# Fitting a minibinder to a MoaD/ThiS family protein

How can a small helical protein hold a surface that mixes charged, polar and oily groups? This site, on a bacterial MoaD and/or ThiS family protein, places arginines, a lysine and an aspartate alongside threonines, a glutamine and hydrophobic side chains. Any of them may be worth covering, but burying a polar group costs it its water.

Target: MADTETTIRIPTQLRTLTGGQEEVKAQGATVAEIIEHLERAHPGIRARLLDDKGVRRFVNIFVGDEDIRFLDGLATPLKTGDQITIVPAIAGGA

Starting binder, 89 residues: SNEIMASIFEKYISNGRAAKLNKMLSDRANSLNRDEKIAYLKEVISALQRLYEKLKARPEKSDELDDQIVLTLWFIDYFTYQLILAENQ

Predicted structure:
């Protein structure tokens, strides 16, 4: 198994895809690999996040406090204890 | 009414105002009692599903259309989850 396990915070908008889970675990050395793991565990989630050109314009993906657009994008490497947060432009008004 | 709602939703989604639409729909849902909220959410989801089918049926494809389709799915996902929560109160 991959050595790096990452916690991913799932926005309310996608929780029907994760069975209501607010956080899920995934393994991968980069954000891209994490998303591929998420797709295998939660079919449909990749298309919600990515298009042919990368991360969709209405989606932000953070590693810790940094948007990956200001890092290495989908190639951003992950370390043990990193947390990924998915933030949609259409975040609900709770 | 679902046709009219779907046309309104499409206008917001296509002009970059999806966040405002989400706030408007969510604020109304949160102002309703349980039974009214459930009925309202079902109407919203039905209109979103109609919009989804309308967009999927368009013959010319584009990156913009693909984004609008996926944004509509995000709305369906969100309000379906809200409906499940409301039904379980």

All structures and outcomes here come from computational prediction, and real binding may differ. Each step makes substitutions in the binder and compares the variant with the running best, initially the starting design.

## W74Y/D77K

On binder helix 4, W74 lies against target P11, Q13, L14, R48, F58, V59, P88 and I90 and hydrogen-bonds to the R48 backbone. Binder D77 forms a salt bridge with that arginine. What is the predicted outcome of W74Y/D77K?

A large reduction in binding, with no reliable placement on the target. Lysine probably repels R48 and tyrosine may fit poorly, but their effects cannot be separated.

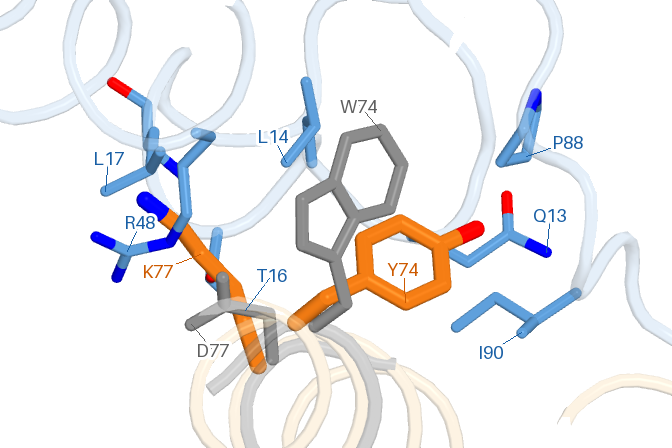
W74Y/D77K laid onto the earlier pose near target Q13, R48 and I90, with old side chains gray, new ones orange and target residues blue. Only one of the repeated predictions is pictured each time, with dashes for its possible hydrogen bonds; only those that persist from model to model count as bonds in the text.

## I4E/Y78F

Binder I4, on helix 1, has no lasting target contact, while Y78 on helix 4 rests on target T12 and Q13. Is the I4E/Y78F variant predicted to bind more strongly?

Yes, and it becomes the running best. F78 keeps the same partners, and E4 stays off the interface. Shedding the hydroxyl may make the ring easier to bury, though the contacts leave the gain unexplained.

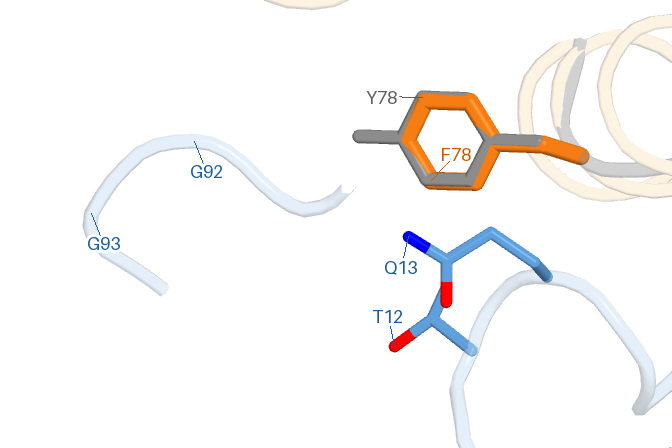
Y78F beside target T12 and Q13.

## N22M/D66W

Binder N22, on helix 2, grazes target I90 in the running best, and D66 on helix 4 pairs with target R56. Consider N22M/D66W. Does it raise, lower or preserve predicted binding?

It lowers it. M22 settles against target Q13 and I90, but W66 only brushes R56. The lost salt bridge plausibly outweighs the added packing.

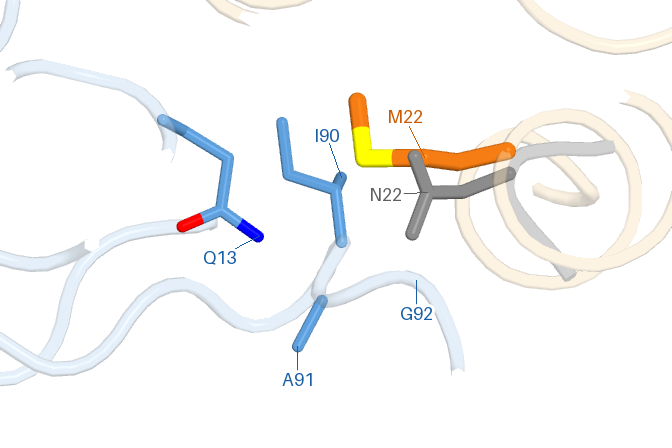
N22M near target Q13 and I90.

## D66L/D67Q

Binder D66 and D67 both form salt bridges with target R56. D67 also pairs with target R57, touches F58 and sits near the like-charged D51. Does D66L/D67Q compromise predicted binding?

Yes, severely, leaving no dependable binding arrangement. Neutralizing both aspartates likely costs more in attraction to the arginines than it saves in repulsion from D51.

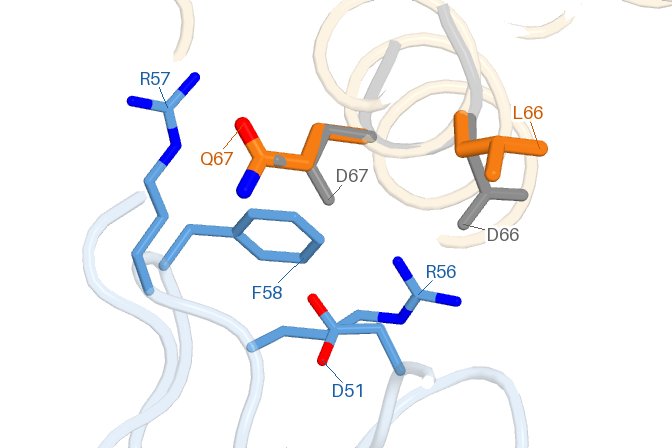
D66L/D67Q laid onto the earlier pose near target D51, R56, R57 and F58.

## V70Y/D77E

Binder V70, on helix 4, nestles among target R48, R56 and F58, and D77 pairs with R48. Is predicted binding better after V70Y/D77E, or not?

It is far worse, and the complex is too uncertain to assign contacts. Tyrosine may crowd the valine's space, and glutamate, though still negative, may reach too far.

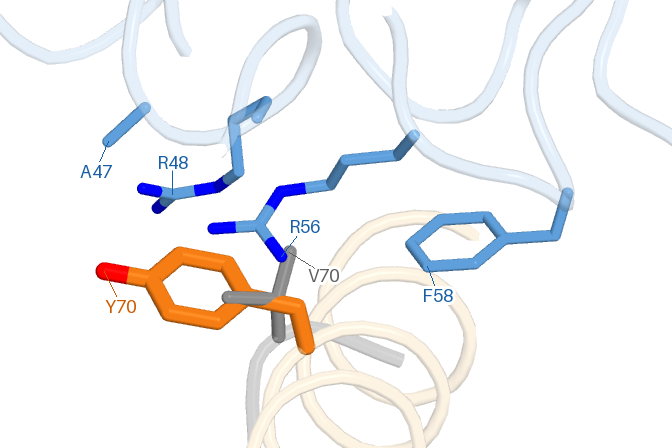
V70Y near target R48, R56 and F58.

## L73M/W74I

Binder L73 leans on target R48, next to W74 with its broad hydrophobic footprint and backbone hydrogen bond. Is L73M/W74I predicted to strengthen or weaken binding?

To strengthen it, so both substitutions are carried forward. M73 still meets R48, while I74 touches target Q13, R48, F58 and I90 without the hydrogen bond. A smaller footprint is no obvious advantage, but a compact branched side chain beside a flexible methionine may seat the helix better.

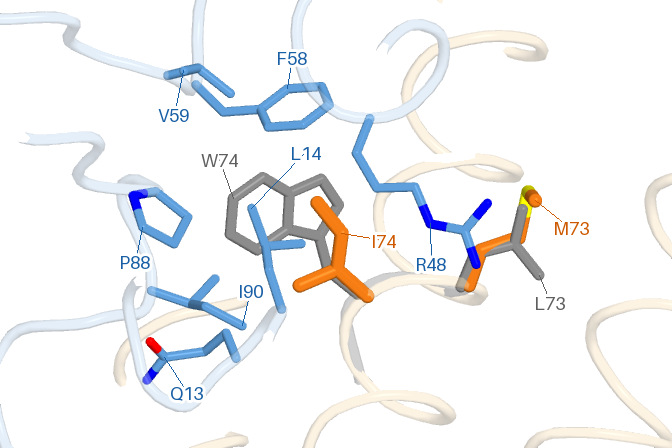
L73M/W74I among target Q13, R48, F58 and I90.

## V70A/I74S

Binder V70 and I74 share target R48 and F58, with V70 also reaching R56 and I74 reaching Q13 and I90. What does V70A/I74S do to predicted binding?

It reduces it sharply, and no convincing docking emerges. Shrinking both residues and making one polar probably hollows out the interface's hydrophobic center.

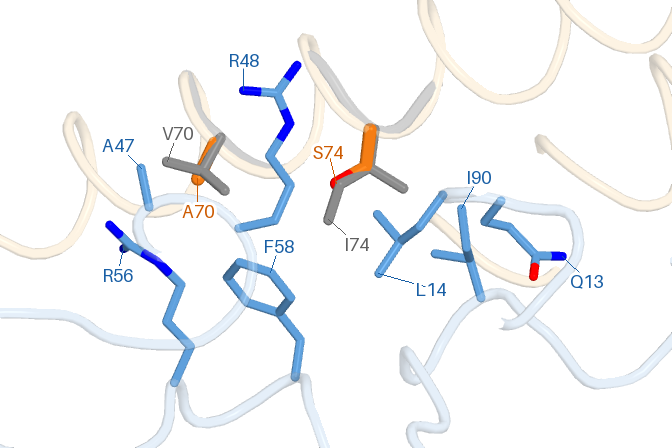
V70A/I74S laid onto the earlier pose near target R48, F58 and I90.

## S26A/D66Q

Binder S26, on helix 2, makes no persistent target contact, while D66 pairs with target R56. Is the S26A/D66Q variant expected to bind more strongly?

No, more weakly. Neither new residue engages the target, and binder Y81 slips off target T12. Binder D63 also leaves the like-charged target D52. The likeliest cost is the salt bridge, which neutral glutamine cannot form.

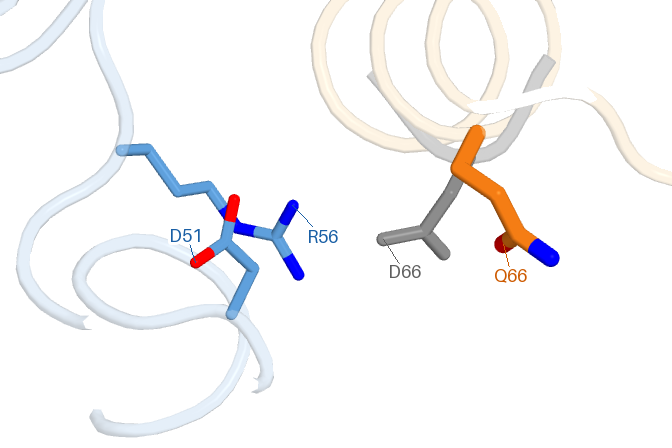
D66Q near target D51 and R56.

## D63N/I74V

Binder D63, on helix 4, pairs with target K53 close to the like-charged D52. Binder I74 contacts target Q13, R48, F58 and I90. Consider D63N/I74V. Does predicted binding rise, fall or hold?

It falls steeply. N63 merely skims D52 and K53, and V74 keeps Q13 and I90 but loses R48 and F58. Both the missing charge and the shorter reach may contribute.

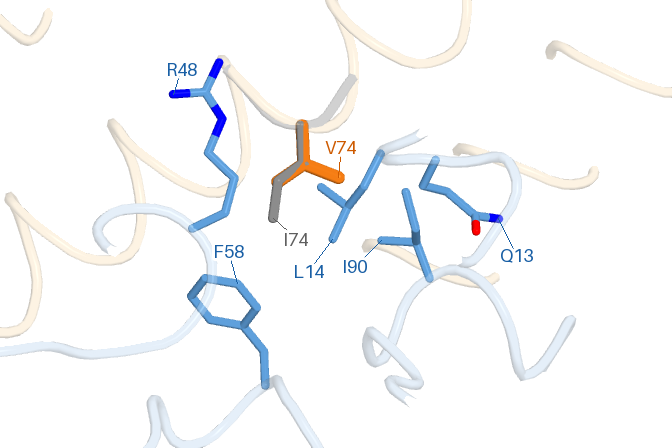
I74V among target Q13, R48, F58 and I90.

## I74V/F78D

Binder I74 spans target Q13, R48, F58 and I90, and F78 covers target T12 and Q13. Does I74V/F78D compromise predicted binding relative to the running best?

Yes. V74 again loses R48 and F58, and D78 retains only Q13. The repeated loss suggests valine is too short here, while aspartate probably replaces the ring's broad surface poorly.

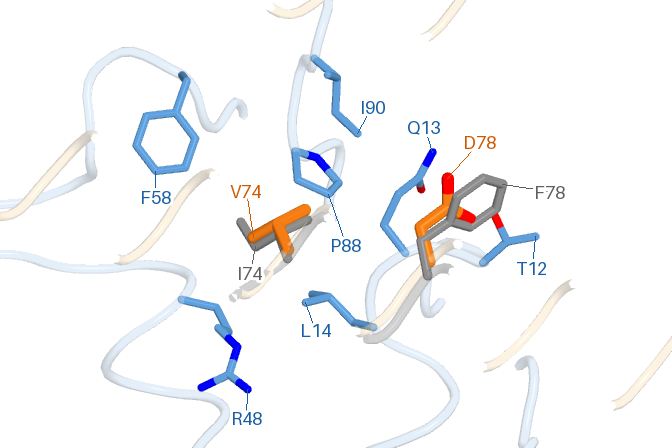
I74V/F78D near target T12, Q13, R48 and F58.

## D66T/F75A

Binder D66 pairs with target R56, and F75, further along helix 4, presses on target I90. Is binding predicted to be better after D66T/F75A?

No, much worse, with no trustworthy pose. The variant removes both a charge and a hydrophobic ring, and either could be responsible.

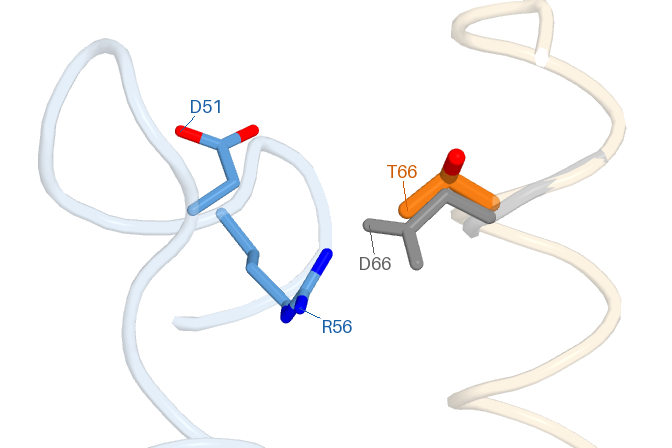
D66T near target D51 and R56.

## M73N/F78L

Binder M73 lies along target R48, and F78 sits over target T12 and Q13. Should M73N/F78L strengthen or weaken binding in the prediction?

It weakens it greatly, leaving the binder's position unresolved. Short, polar asparagine probably covers the arginine's hydrocarbon stem less well than methionine or leucine, and position 78 loses its flat ring.

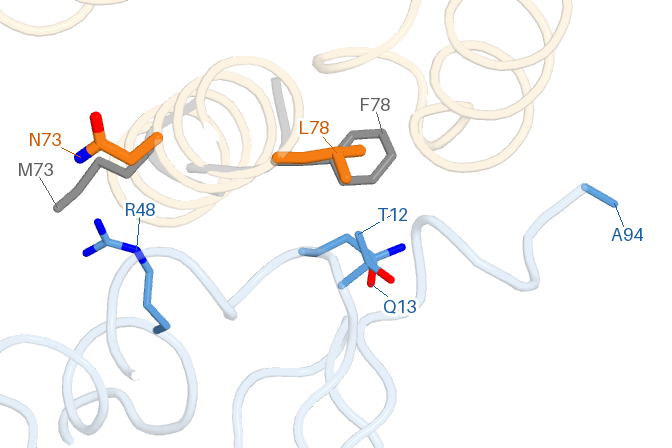
M73N/F78L near target T12, Q13 and R48.

## A18I/F78L

Binder A18, on helix 2, only just reaches target I90, while F78 contacts target T12 and Q13. What is the computed outcome of A18I/F78L?

A reduction in binding, although I18 meets target A89 and I90 and L78 keeps the ring's partners. The contacts do not explain it, but both F78L variants fall behind, hinting that an aromatic face matters. The milder loss here suggests that M73N did additional harm, or that A18I compensates.

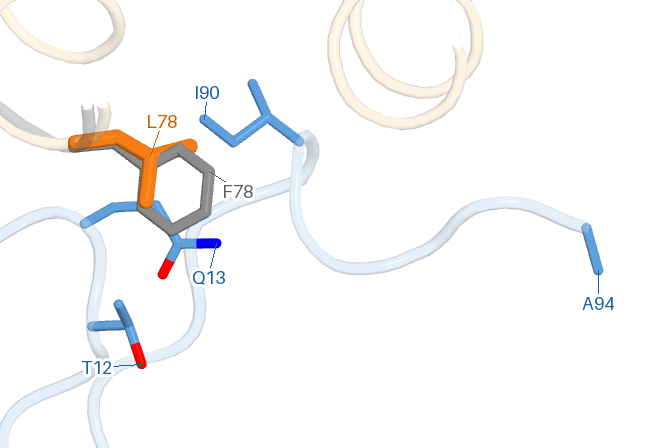
F78L near target T12 and Q13.

## S26T/Y81L

Binder S26 stands clear of the target, whereas Y81 on helix 4 lies across target T12, R15 and T16. Is the S26T/Y81L variant predicted to bind more strongly?

No, far more weakly. T26 stays clear, and L81 scarcely reaches the tyrosine's partners. Binder T80 also loses target T16, and binder N22 loses a hydrogen bond to the target I90 backbone. The large ring may steady the whole pose, though an indirect effect of S26T remains possible.

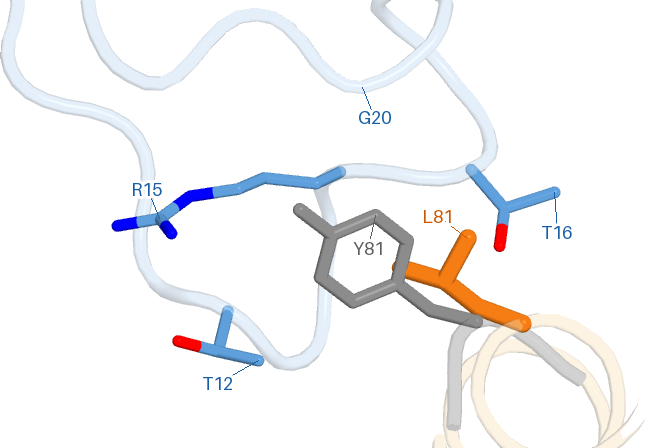
Y81L near target T12, R15 and T16.

## A18L/N22Q

Binder A18 lightly touches target I90, and N22 hydrogen-bonds to that residue's backbone. Consider A18L/N22Q. Does it raise, lower or preserve modelled binding?

It raises it, giving a new running best. L18 rests against I90, Q22 hydrogen-bonds to target Q13, and binder Y81 gains contact with target G20. The longer side chains may help helix 2 close on the target, although I18 and M22 also added contacts in variants that lost ground.

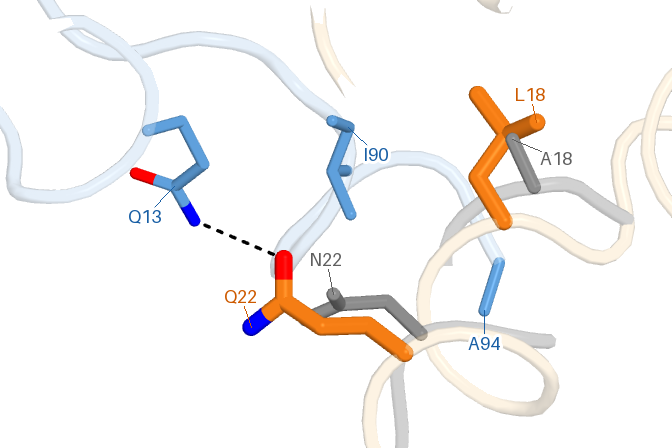
A18L/N22Q beside target Q13 and I90.

## D66E/V70Y

Binder D66 pairs with target R56, and V70 fits among target R48, R56 and F58. Does D66E/V70Y compromise predicted binding?

Yes, heavily. Y70 keeps the valine's partners and adds a hydrogen bond to the R48 backbone, but E66 makes no stable contact. Binder D67 loses its R56 salt bridge, and binder D63 and D67 leave target D52 and D51. The bulky ring may push this end of the helix away, or glutamate may be the wrong length.

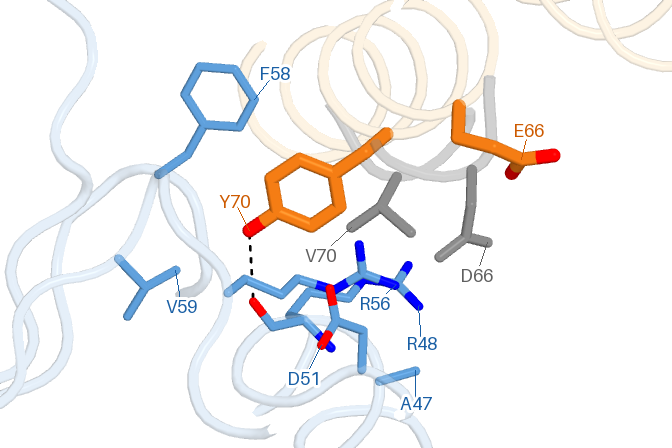
D66E/V70Y near target R48, D51, R56 and F58.

## K11D/I84E

Binder K11, on helix 1, has no regular target contact, and I84 on helix 4 brushes target T16. Is predicted binding better after K11D/I84E, or not?

Better, and both substitutions are kept. E84 hydrogen-bonds to T16, plausibly suiting its hydroxyl better than isoleucine does. D11 stays off the interface, but the added negative charge may also favor this arginine-rich site.

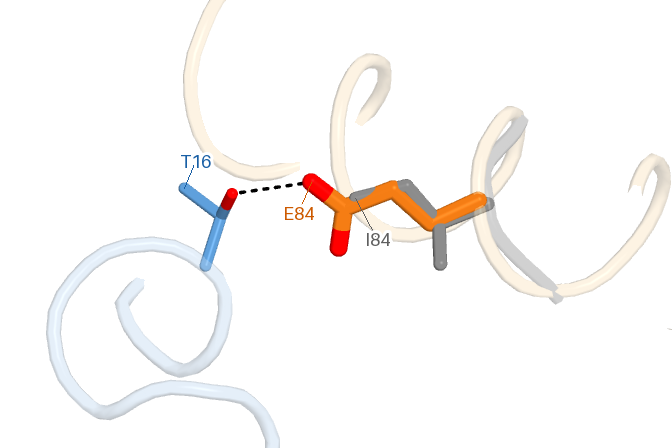
I84E beside target T16.

## What this target wants from a binder

The best design overall combines I4E/Y78F, L73M/W74I, A18L/N22Q and K11D/I84E. It is predicted to bind far better than the start, with a confidently modelled interface.

Final binder: SNEEMASIFEDYISNGRLAKLQKMLSDRANSLNRDEKIAYLKEVISALQRLYEKLKARPEKSDELDDQIVLTMIFIDFFTYQLELAENQ

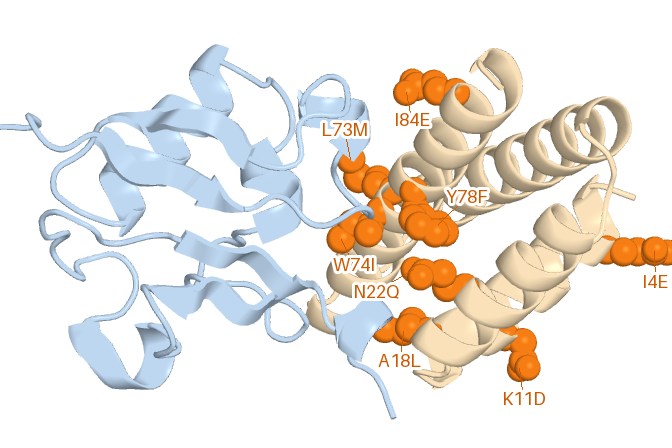
The final complex, with the target pale blue, the binder pale orange and side chains that differ from the start as orange spheres.

Every step changes two residues, so individual preferences remain inferences. The predictions favor an interface carried by binder helix 4, with aspartates at 63, 66, 67 and 77 facing target K53, R56, R57 and R48. Among them belong close-fitting hydrophobic side chains: V70, L71, M73, I74 and F75, which together cover target L14, R48, F58 and I90.

Further along, they favor aromatic F78 and Y81 over the target's T12 to G20 stretch, and E84 as a hydrogen-bond partner for target T16. Helix 2 supports this with L18 on target I90 and Q22 bonded to target Q13.

The predictions argue against neutralizing, reversing or lengthening the aspartates, especially D66, since every variant replacing it falls behind. They also disfavor alanine or tyrosine at 70, a short polar residue at 73, anything smaller than isoleucine at 74, and losing the rings at 75, 78 or 81. Extra contacts appear useful only when the salt bridges and central packing survive.